Mutating an antibody against a bacterial CDGSH iron-sulfur domain protein

The antibody covered a surface of loops, a short strand and a short helix on a bacterial CDGSH iron-sulfur domain-containing protein. All structures and binding effects described here were computed, not measured, and may be mistaken.

Target sequence: MPTTRITVQNNGSLRVEGDFEIADAEGRVFGLAGRTRVTLCRCGQSKDKPFCDSAHKTCGFDSVVIARDLPPPAPKPAPPVASPPVAPPTA

Starting antibody variable domains: VH: EVQLQQSGPELVKPGASVKVSCKASGYTFTDGLMYWVKQSHGKSLEWIGYIRPKKDEASYNQKFKGKATLTVDKSSSTAFMHLNSLTSEDSAVYYCARYFTDDDGRSIYWGQGTSVTVSS VL: DIVLTQSPASLAVSLGQRATISCKASQSLDEGVYDDLNWYQQKPGQPPKLLIYAGSRRGSAIPARFSGSGSGTDFTLNIHPVQEEDAATYYCQQYHDEPATFGGGTKLEIK

Predicted starting complex, target first:
């Protein structure tokens, strides 16, 4: 049983339930104020992305999704031999 | 500029039908939903339903199923609401409305309203 | 259907003071982070105007003196400072479940 479930709602948001974190691109975690459920924008019209503000209900977002198997991932090329070069320090 | 121009007032007898029009301009008519709202004199508002013009698909408040029929004419960018078998309880102002999202937030544009009076 | 109960039915507020209007929902309007509640202003002979959406966010071009708060089933519209043009009827409206429904309205008068 997954510790986190994401449900794609027809014509609506992604509902995230369970034990999860949401972080920005820098890895900083959103405070969820004790929520074990949030909704994320799928329609692109929320004024507080990534969170759903129900814009999908007013803009007529039209997306019905039925679960299916995804195709297998493409074969990955063999990785380069051994260690990659050490990156110079940033600063 | 977004505008919703509704047809003029209707004075009709019980048992008749009316068709209210709502002509849209200033945006792509097939994007989004067109809502219809009833407001009886001295009372609050009621959502009648909405129509998705792109697919010509309507959804109705159960209270208005059988009373109202929502349609569109894409070529004229016009939405229509047909009310049948009118009674005095149908006397109201009827609005068409559309939500928009802009840089400042969410907004809603309304038609000016169409007064329907059912009088014997 | 979700029932919205507004209170008071009317109020009179002195110019420059605070008007507080309540809306209670028969079920939670919580969508996850926001609540599915709008506030509208309506003046006689005019269609309603959207003031607040998502429980607390101001609509496009709405002055900051209008604010919405609350969550779940209990919501409040505040108008501070009240100005003469704020004399109107105010409605809450939920869009959490179909059919969308409105409160009975609150008439604000400037005394």
């Amino acid at each position: 049983m997954p510790t986190t479930r994401i449900t794609v709602q027809n014509n609506g948001s992604l509902r995230v339930e369970g034990d999860f974190e949401i972080a920005d691109a820098e890895g900083r975690v959103f405070g969820l104020a004790g929520r074990t459920r949030v909704t994320l924008c799928r329609c692109g019209q929320s004024k507080d992305k990534p969170f759903c503000d129900s814009a999908h209900k007013t803009c007529g977002f039209d997306s019905v999704v039925i679960a299916r198997d995804l195709p297998p991932p493409a074969p990955k090329p063999a990785p380069p031999v051994a260690s990659p070069p050490v990156a110079p320090p940033t600063a | 500029e977004v505008q919703l121009q509704q047809s003029g007032p209707e004075l009709v007898k019980p048992g008749a039908s009316v068709k209210v029009s709502c002509k849209a301009s200033g945006y792509t008519f097939t994007d989004g939903l067109m809502y219809w709202v009833k407001q009886s004199h001295g009372k609050s508002l009621e959502w009648i339903g909405y129509i998705r013009p792109k697919k010509d698909e309507a959804s109705y408040n159960q209270k208005f199923k059988g009373k109202a029929t929502l349609t569109v004419d894409k070529s004229s960018s016009t939405a229509f609401m047909h009310l049948n078998s009118l009674t005095s309880e149908d006397s109201a102002v009827y609005y068409c409305a559309r939500y928009f999202t802009d840089d400042d937030g969410r907004s809603i544009y309304w038609g000016q309203g169409t007064s329907v009076t059912v009088s014997s | 259907d979700i029932v919205l109960t507004q209170s008071p039915a009317s109020l009179a507020v002195s110019l420059g003071q605070r008007a507080t209007i309540s809306c209670k929902a028969s079920q939670s309007l919580d969508e996850g982070v926001y609540d599915d509640l709008n506030w509208y202003q309506q003046k006689p002979g005019q269609p309603p105007k959207l003031l607040i959406y998502a429980g607390s966010r101001r609509g496009s071009a709405i002055p900051a003196r209008f604010s919405g708060s609350g969550s779940g089933t209990d919501f409040t519209l505040n108008i501070h400072p009240v100005q003469e043009e704020d004399a109107a009827t105010y409605y809450c409206q939920q869009y959490h479940d179909e059919p969308a429904t409105f409160g009975g309205g609150t008439k604000l008068e400037i005394k």

Numbering runs sequentially along each chain, not by an antibody scheme. Initially, light-chain CDR-L1 lay across the target's R37–T39 strand and neighboring loops. Heavy-chain CDR-H3 met target K47, D53 and T58, while CDR-H2 reached G60 and D62. Both chains contacted target K57 in the helix. Each mutant was compared with the template, the best design up to that point.

Light-chain E31M+V33M+Y95W was predicted to bind more tightly. In CDR-L1, M31 gave up glutamate's salt bridge to target K57 but gained a backbone hydrogen bond to T39 and rested against D53. Light-chain M33 still touched target F51, though no longer V38. In CDR-L3, W95 leaned on target K57 instead of S54. Heavy-chain R98 and T101 also gained hydrogen bonds to target T58. No single mutation could be credited, and all three entered the template.

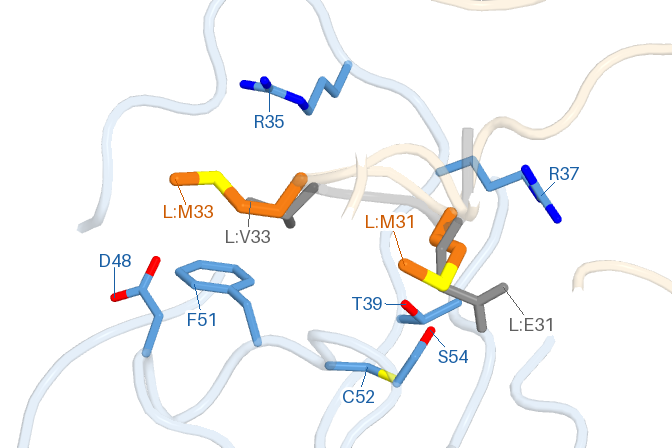
Light-chain E31M and V33M near target R37, T39, F51 and C52, with old side chains gray, new ones orange and target residues blue. Here and below, any dashes link polar atoms that lie close in one sampled model; the text goes by what most predictions agree on, which may be fewer bonds.

Heavy-chain R52Y+F100V+D102G was predicted to weaken binding. In CDR-H2, R52 had hydrogen-bonded to the backbone of target G60 and lain against D62, whereas tyrosine only rested on G60. In CDR-H3, G102 lost the backbone hydrogen bond to target K47, and V100 lost a marginal contact with T58. The missing hydrogen bonds were the likeliest cause.

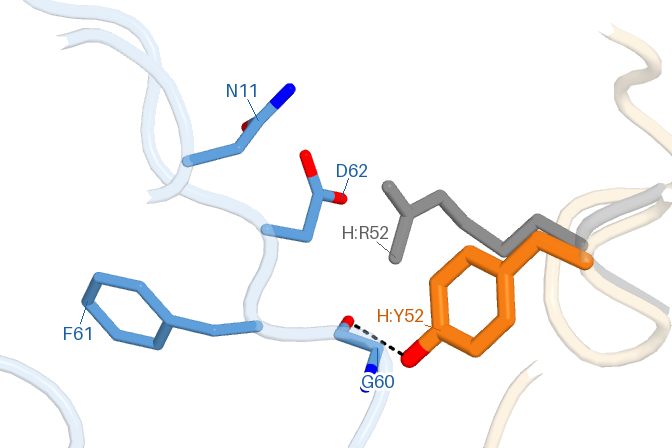
Heavy-chain R52Y beside target N11, G60, F61 and D62.

Heavy-chain Y35S+Y99Q with light-chain Y34T was inferior by the score. Heavy-chain Y35, in CDR-H1, had hydrogen-bonded to the backbone of target K57, and Y99, in CDR-H3, had covered T58. Light-chain Y34, in CDR-L1, had hydrogen-bonded to target D48 and lain over D48 and D53. The smaller replacements made faint contact at most, probably for lack of reach.

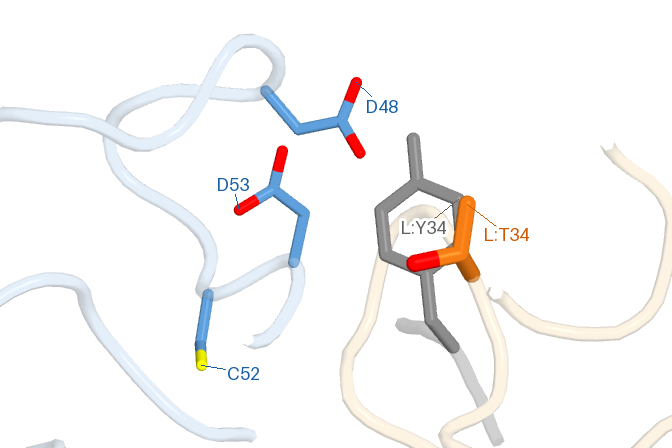
Light-chain Y34T beside target D48, C52 and D53.

Light-chain Y34F alone was predicted to diminish binding. The ring settled against target C52, D53 and S54, but without a hydroxyl it could not hydrogen-bond to D48. Heavy-chain D102 also lost its bond to target K47. An aromatic ring was apparently not enough in this acidic patch.

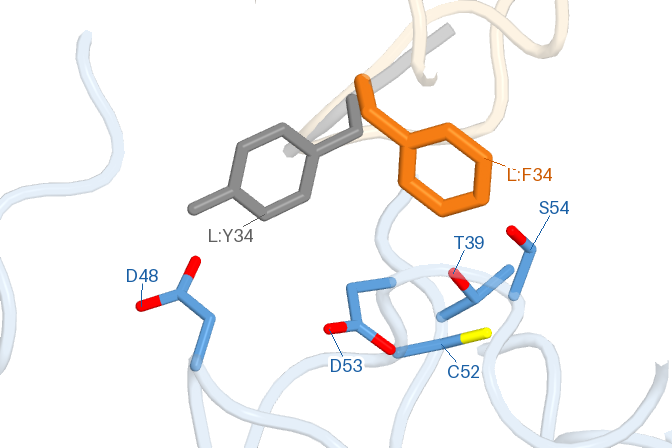
Light-chain Y34F among target D48, C52, D53 and S54.

Light-chain G32N was predicted to be severely damaging. This CDR-L1 glycine had made a backbone hydrogen bond to target R35, and the mutant could not be placed reliably on the target. Glycine fits tight spaces and adopts backbone angles that other residues resist, and either property may have mattered.

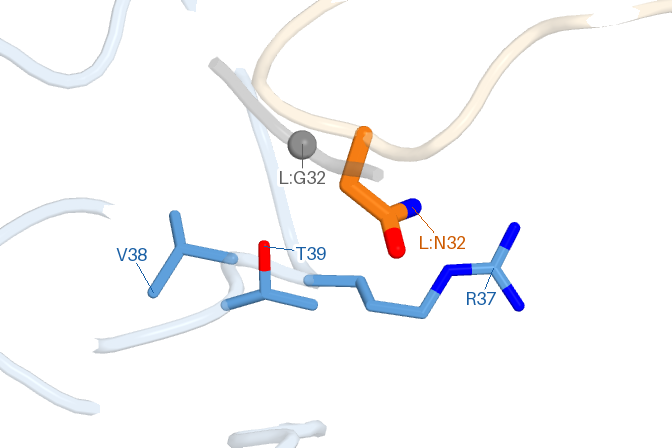
Light-chain G32N near target R37, V38 and T39.

Heavy-chain R106L was predicted to bind more weakly. The CDR-H3 arginine had held target D53 through both a salt bridge and a hydrogen bond to its backbone, while touching T58. Leucine kept only the T58 contact, suggesting that the charged tip was what counted.

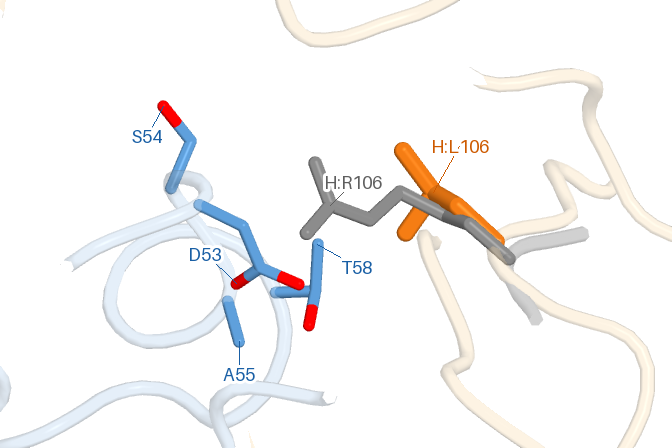
Heavy-chain R106L beside target D53, S54, A55 and T58.

Light-chain H96G was predicted to be tolerated, with essentially no change in binding. In the template this CDR-L3 histidine only brushed target R37 and K57, and glycine still brushed K57, so there seemed little to lose. The template kept histidine.

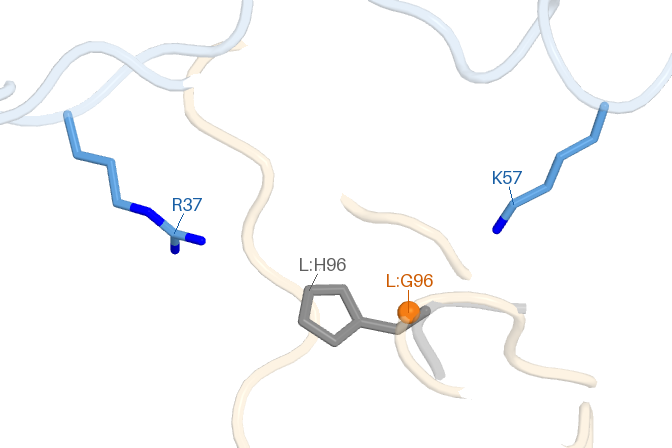
Light-chain H96G near target R37 and K57.

Heavy-chain Y35Q+R52I+D103E was predicted to diminish binding. Q35 and I52 made no lasting contact, forfeiting hydrogen bonds to the backbone of target K57 and G60. In CDR-H3, E103 kept aspartate's charge but lost its salt bridge to target K47, perhaps because the longer side chain misplaced the carboxylate. Any of these losses could have been responsible.

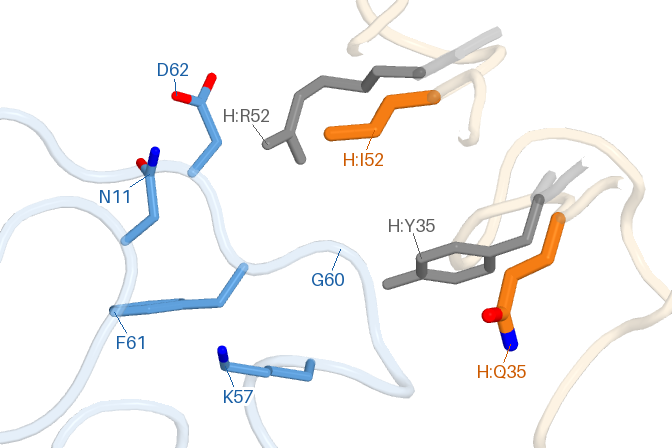
Heavy-chain R52I and Y35Q near target K57, G60, F61 and D62.

Heavy-chain D56G with light-chain G59A was superior by the score. Neither position, in CDR-H2 and CDR-L2 respectively, touched the target consistently before or after, so the contacts offered no explanation. An indirect effect on loop shape or charge was possible. Both mutations joined the template.

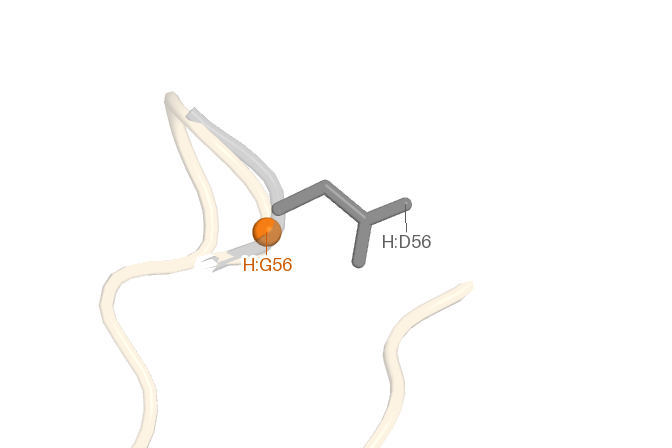
Heavy-chain D56G, with no target residue close enough to be drawn.

Heavy-chain L33P+F100L with light-chain G32A was predicted to bind far more weakly. Heavy-chain L33, in CDR-H1, had rested on target G60, and F100 had grazed T58, while light-chain G32 had bonded to R35. The mutant yielded no trustworthy complex. This again fitted a need for the light-chain glycine, although proline could also have distorted CDR-H1.

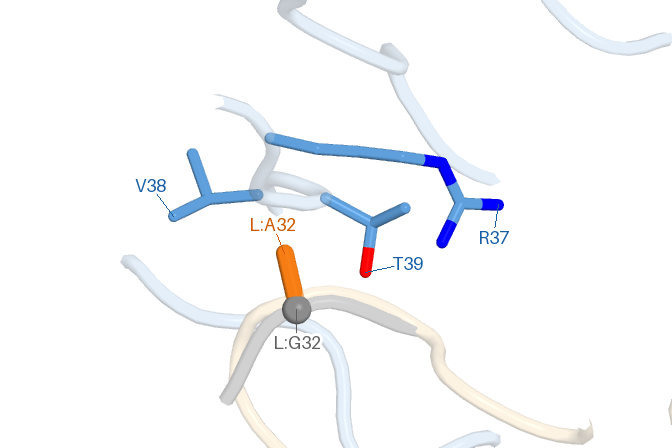
Light-chain G32A laid onto the template's pose, near target R37, V38 and T39.

Heavy-chain R106I was predicted to weaken binding greatly. Like leucine, isoleucine touched target T58 but lost both interactions with D53. Light-chain D30 also lost its salt bridge and hydrogen bond to target R37, which may explain the heavier penalty.

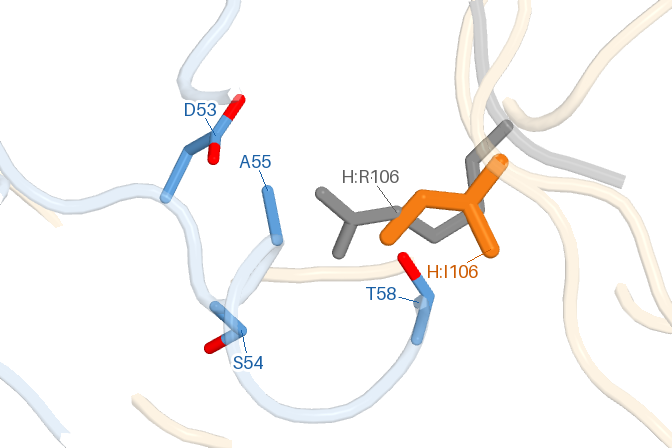
Heavy-chain R106I beside target D53, S54, A55 and T58.

Light-chain A100Y was predicted to boost binding. Alanine at this CDR-L3 position had made no stable contact, whereas tyrosine reached target K57, and light-chain W95 gained contact with S54. Aromatic rings sit well against lysine's long hydrocarbon stem, which plausibly explained the gain. The mutation was added to the template.

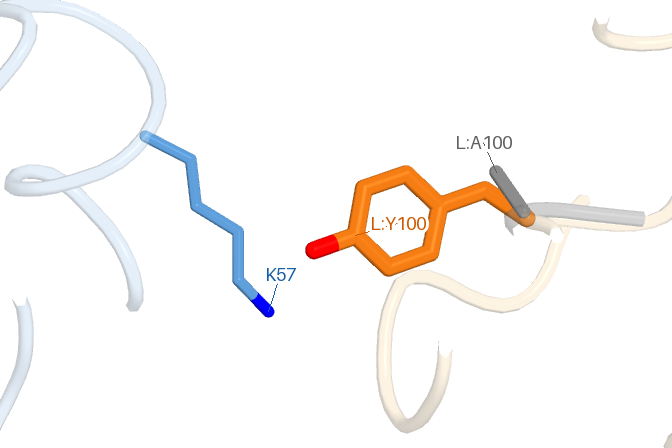
Light-chain A100Y beside target K57.

Heavy-chain Y99N+R106E with light-chain R57K was far inferior by the score. Heavy-chain N99 still touched target T58, and E106 hydrogen-bonded to it, but heavy-chain R98 and T101 lost their bonds there. In CDR-L2, lysine lost arginine's faint contacts with target K47, D48 and D53. The charge reversal at heavy-chain 106, which abolished the salt bridge to target D53, was the chief suspect.

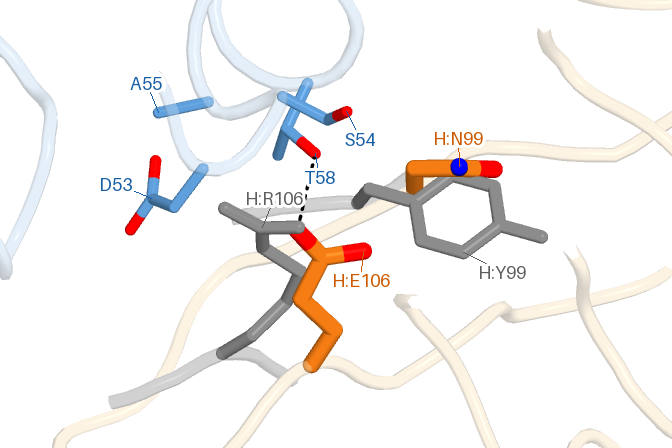
Heavy-chain R106E and Y99N near target D53, S54, A55 and T58.

Heavy-chain R106L with light-chain W95N was predicted to be highly damaging. Leucine again lost hold of target D53, although light-chain R57 formed a salt bridge there. Tryptophan had spanned target S54, K57 and T58, but asparagine reached only K57, and light-chain Y100 lost its contact with that lysine. Since R106L alone had cost less, on an earlier template, removing the large ring probably added to the harm.

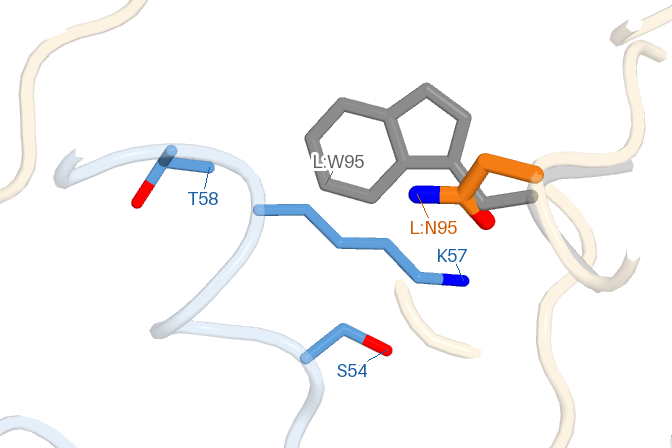
Light-chain W95N beside target S54, K57 and T58.

Heavy-chain G32L with light-chain A54R was predicted to bind much more weakly. In CDR-L2, arginine turned a marginal contact with target D53 into a salt bridge. In CDR-H1, leucine only skimmed target T58 and C59, much as glycine had. However, heavy-chain R52 lost its contacts with target G60 and D62, and heavy-chain R98 its bond to T58. The added bulk may have shifted the heavy chain, outweighing the new contacts.

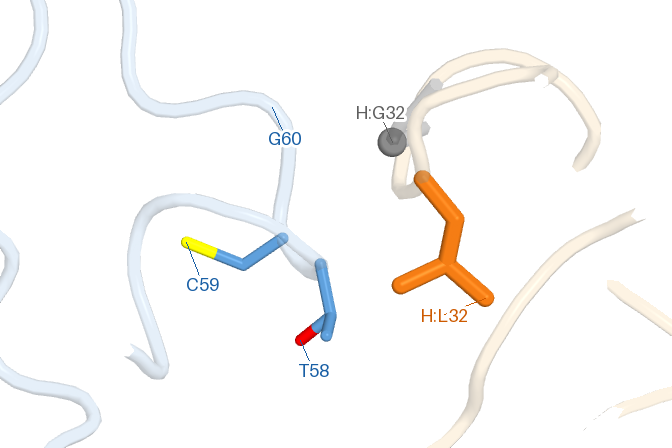
Heavy-chain G32L near target T58, C59 and G60.

The best design combined heavy-chain D56G with light-chain E31M+V33M+G59A+Y95W+A100Y. It was predicted to bind far more tightly than the starting antibody, and its interface was modelled with confidence.

Final sequences: VH: EVQLQQSGPELVKPGASVKVSCKASGYTFTDGLMYWVKQSHGKSLEWIGYIRPKKGEASYNQKFKGKATLTVDKSSSTAFMHLNSLTSEDSAVYYCARYFTDDDGRSIYWGQGTSVTVSS VL: DIVLTQSPASLAVSLGQRATISCKASQSLDMGMYDDLNWYQQKPGQPPKLLIYAGSRRASAIPARFSGSGSGTDFTLNIHPVQEEDAATYYCQQWHDEPYTFGGGTKLEIK

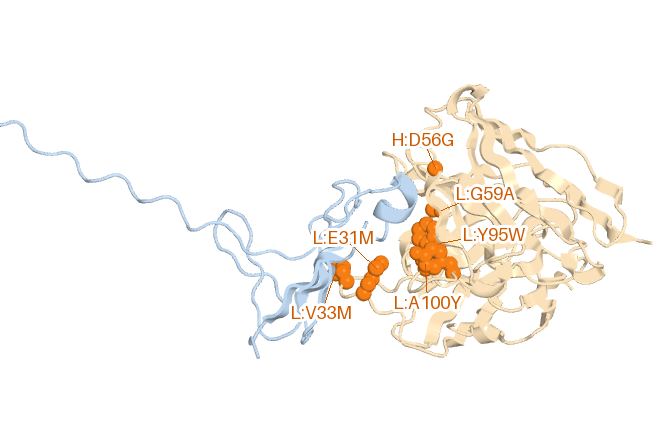
The whole final complex, with the target pale blue, the antibody pale orange and side chains that differ from the start as orange spheres.

Against this target, the predictions favor large aromatic side chains around the helix at K57, supplied by light-chain W95 and Y100. The target's acidic loop residues call for specific polar partners: arginine at heavy-chain 106 for D53, and tyrosine, with its hydroxyl, at light-chain 34 for D48. Beside the target's strand, the predictions favor glycine at light-chain 32. On evidence from combined mutations only, they also favor methionines at light-chain 31 and 33, near target C52 and F51, and keeping heavy-chain Y35 and R52 as hydrogen-bond donors to the target backbone at K57 and G60.

The predictions argue against hydrophobic or acidic replacements for heavy-chain R106, a side chain at light-chain 32, and shrinking the aromatic residues that cover the target. Adding bulk at heavy-chain 32 and light-chain 54 together was also disfavored, even though it created a salt bridge. A new contact appears most useful when it leaves the existing hydrogen bonds in place.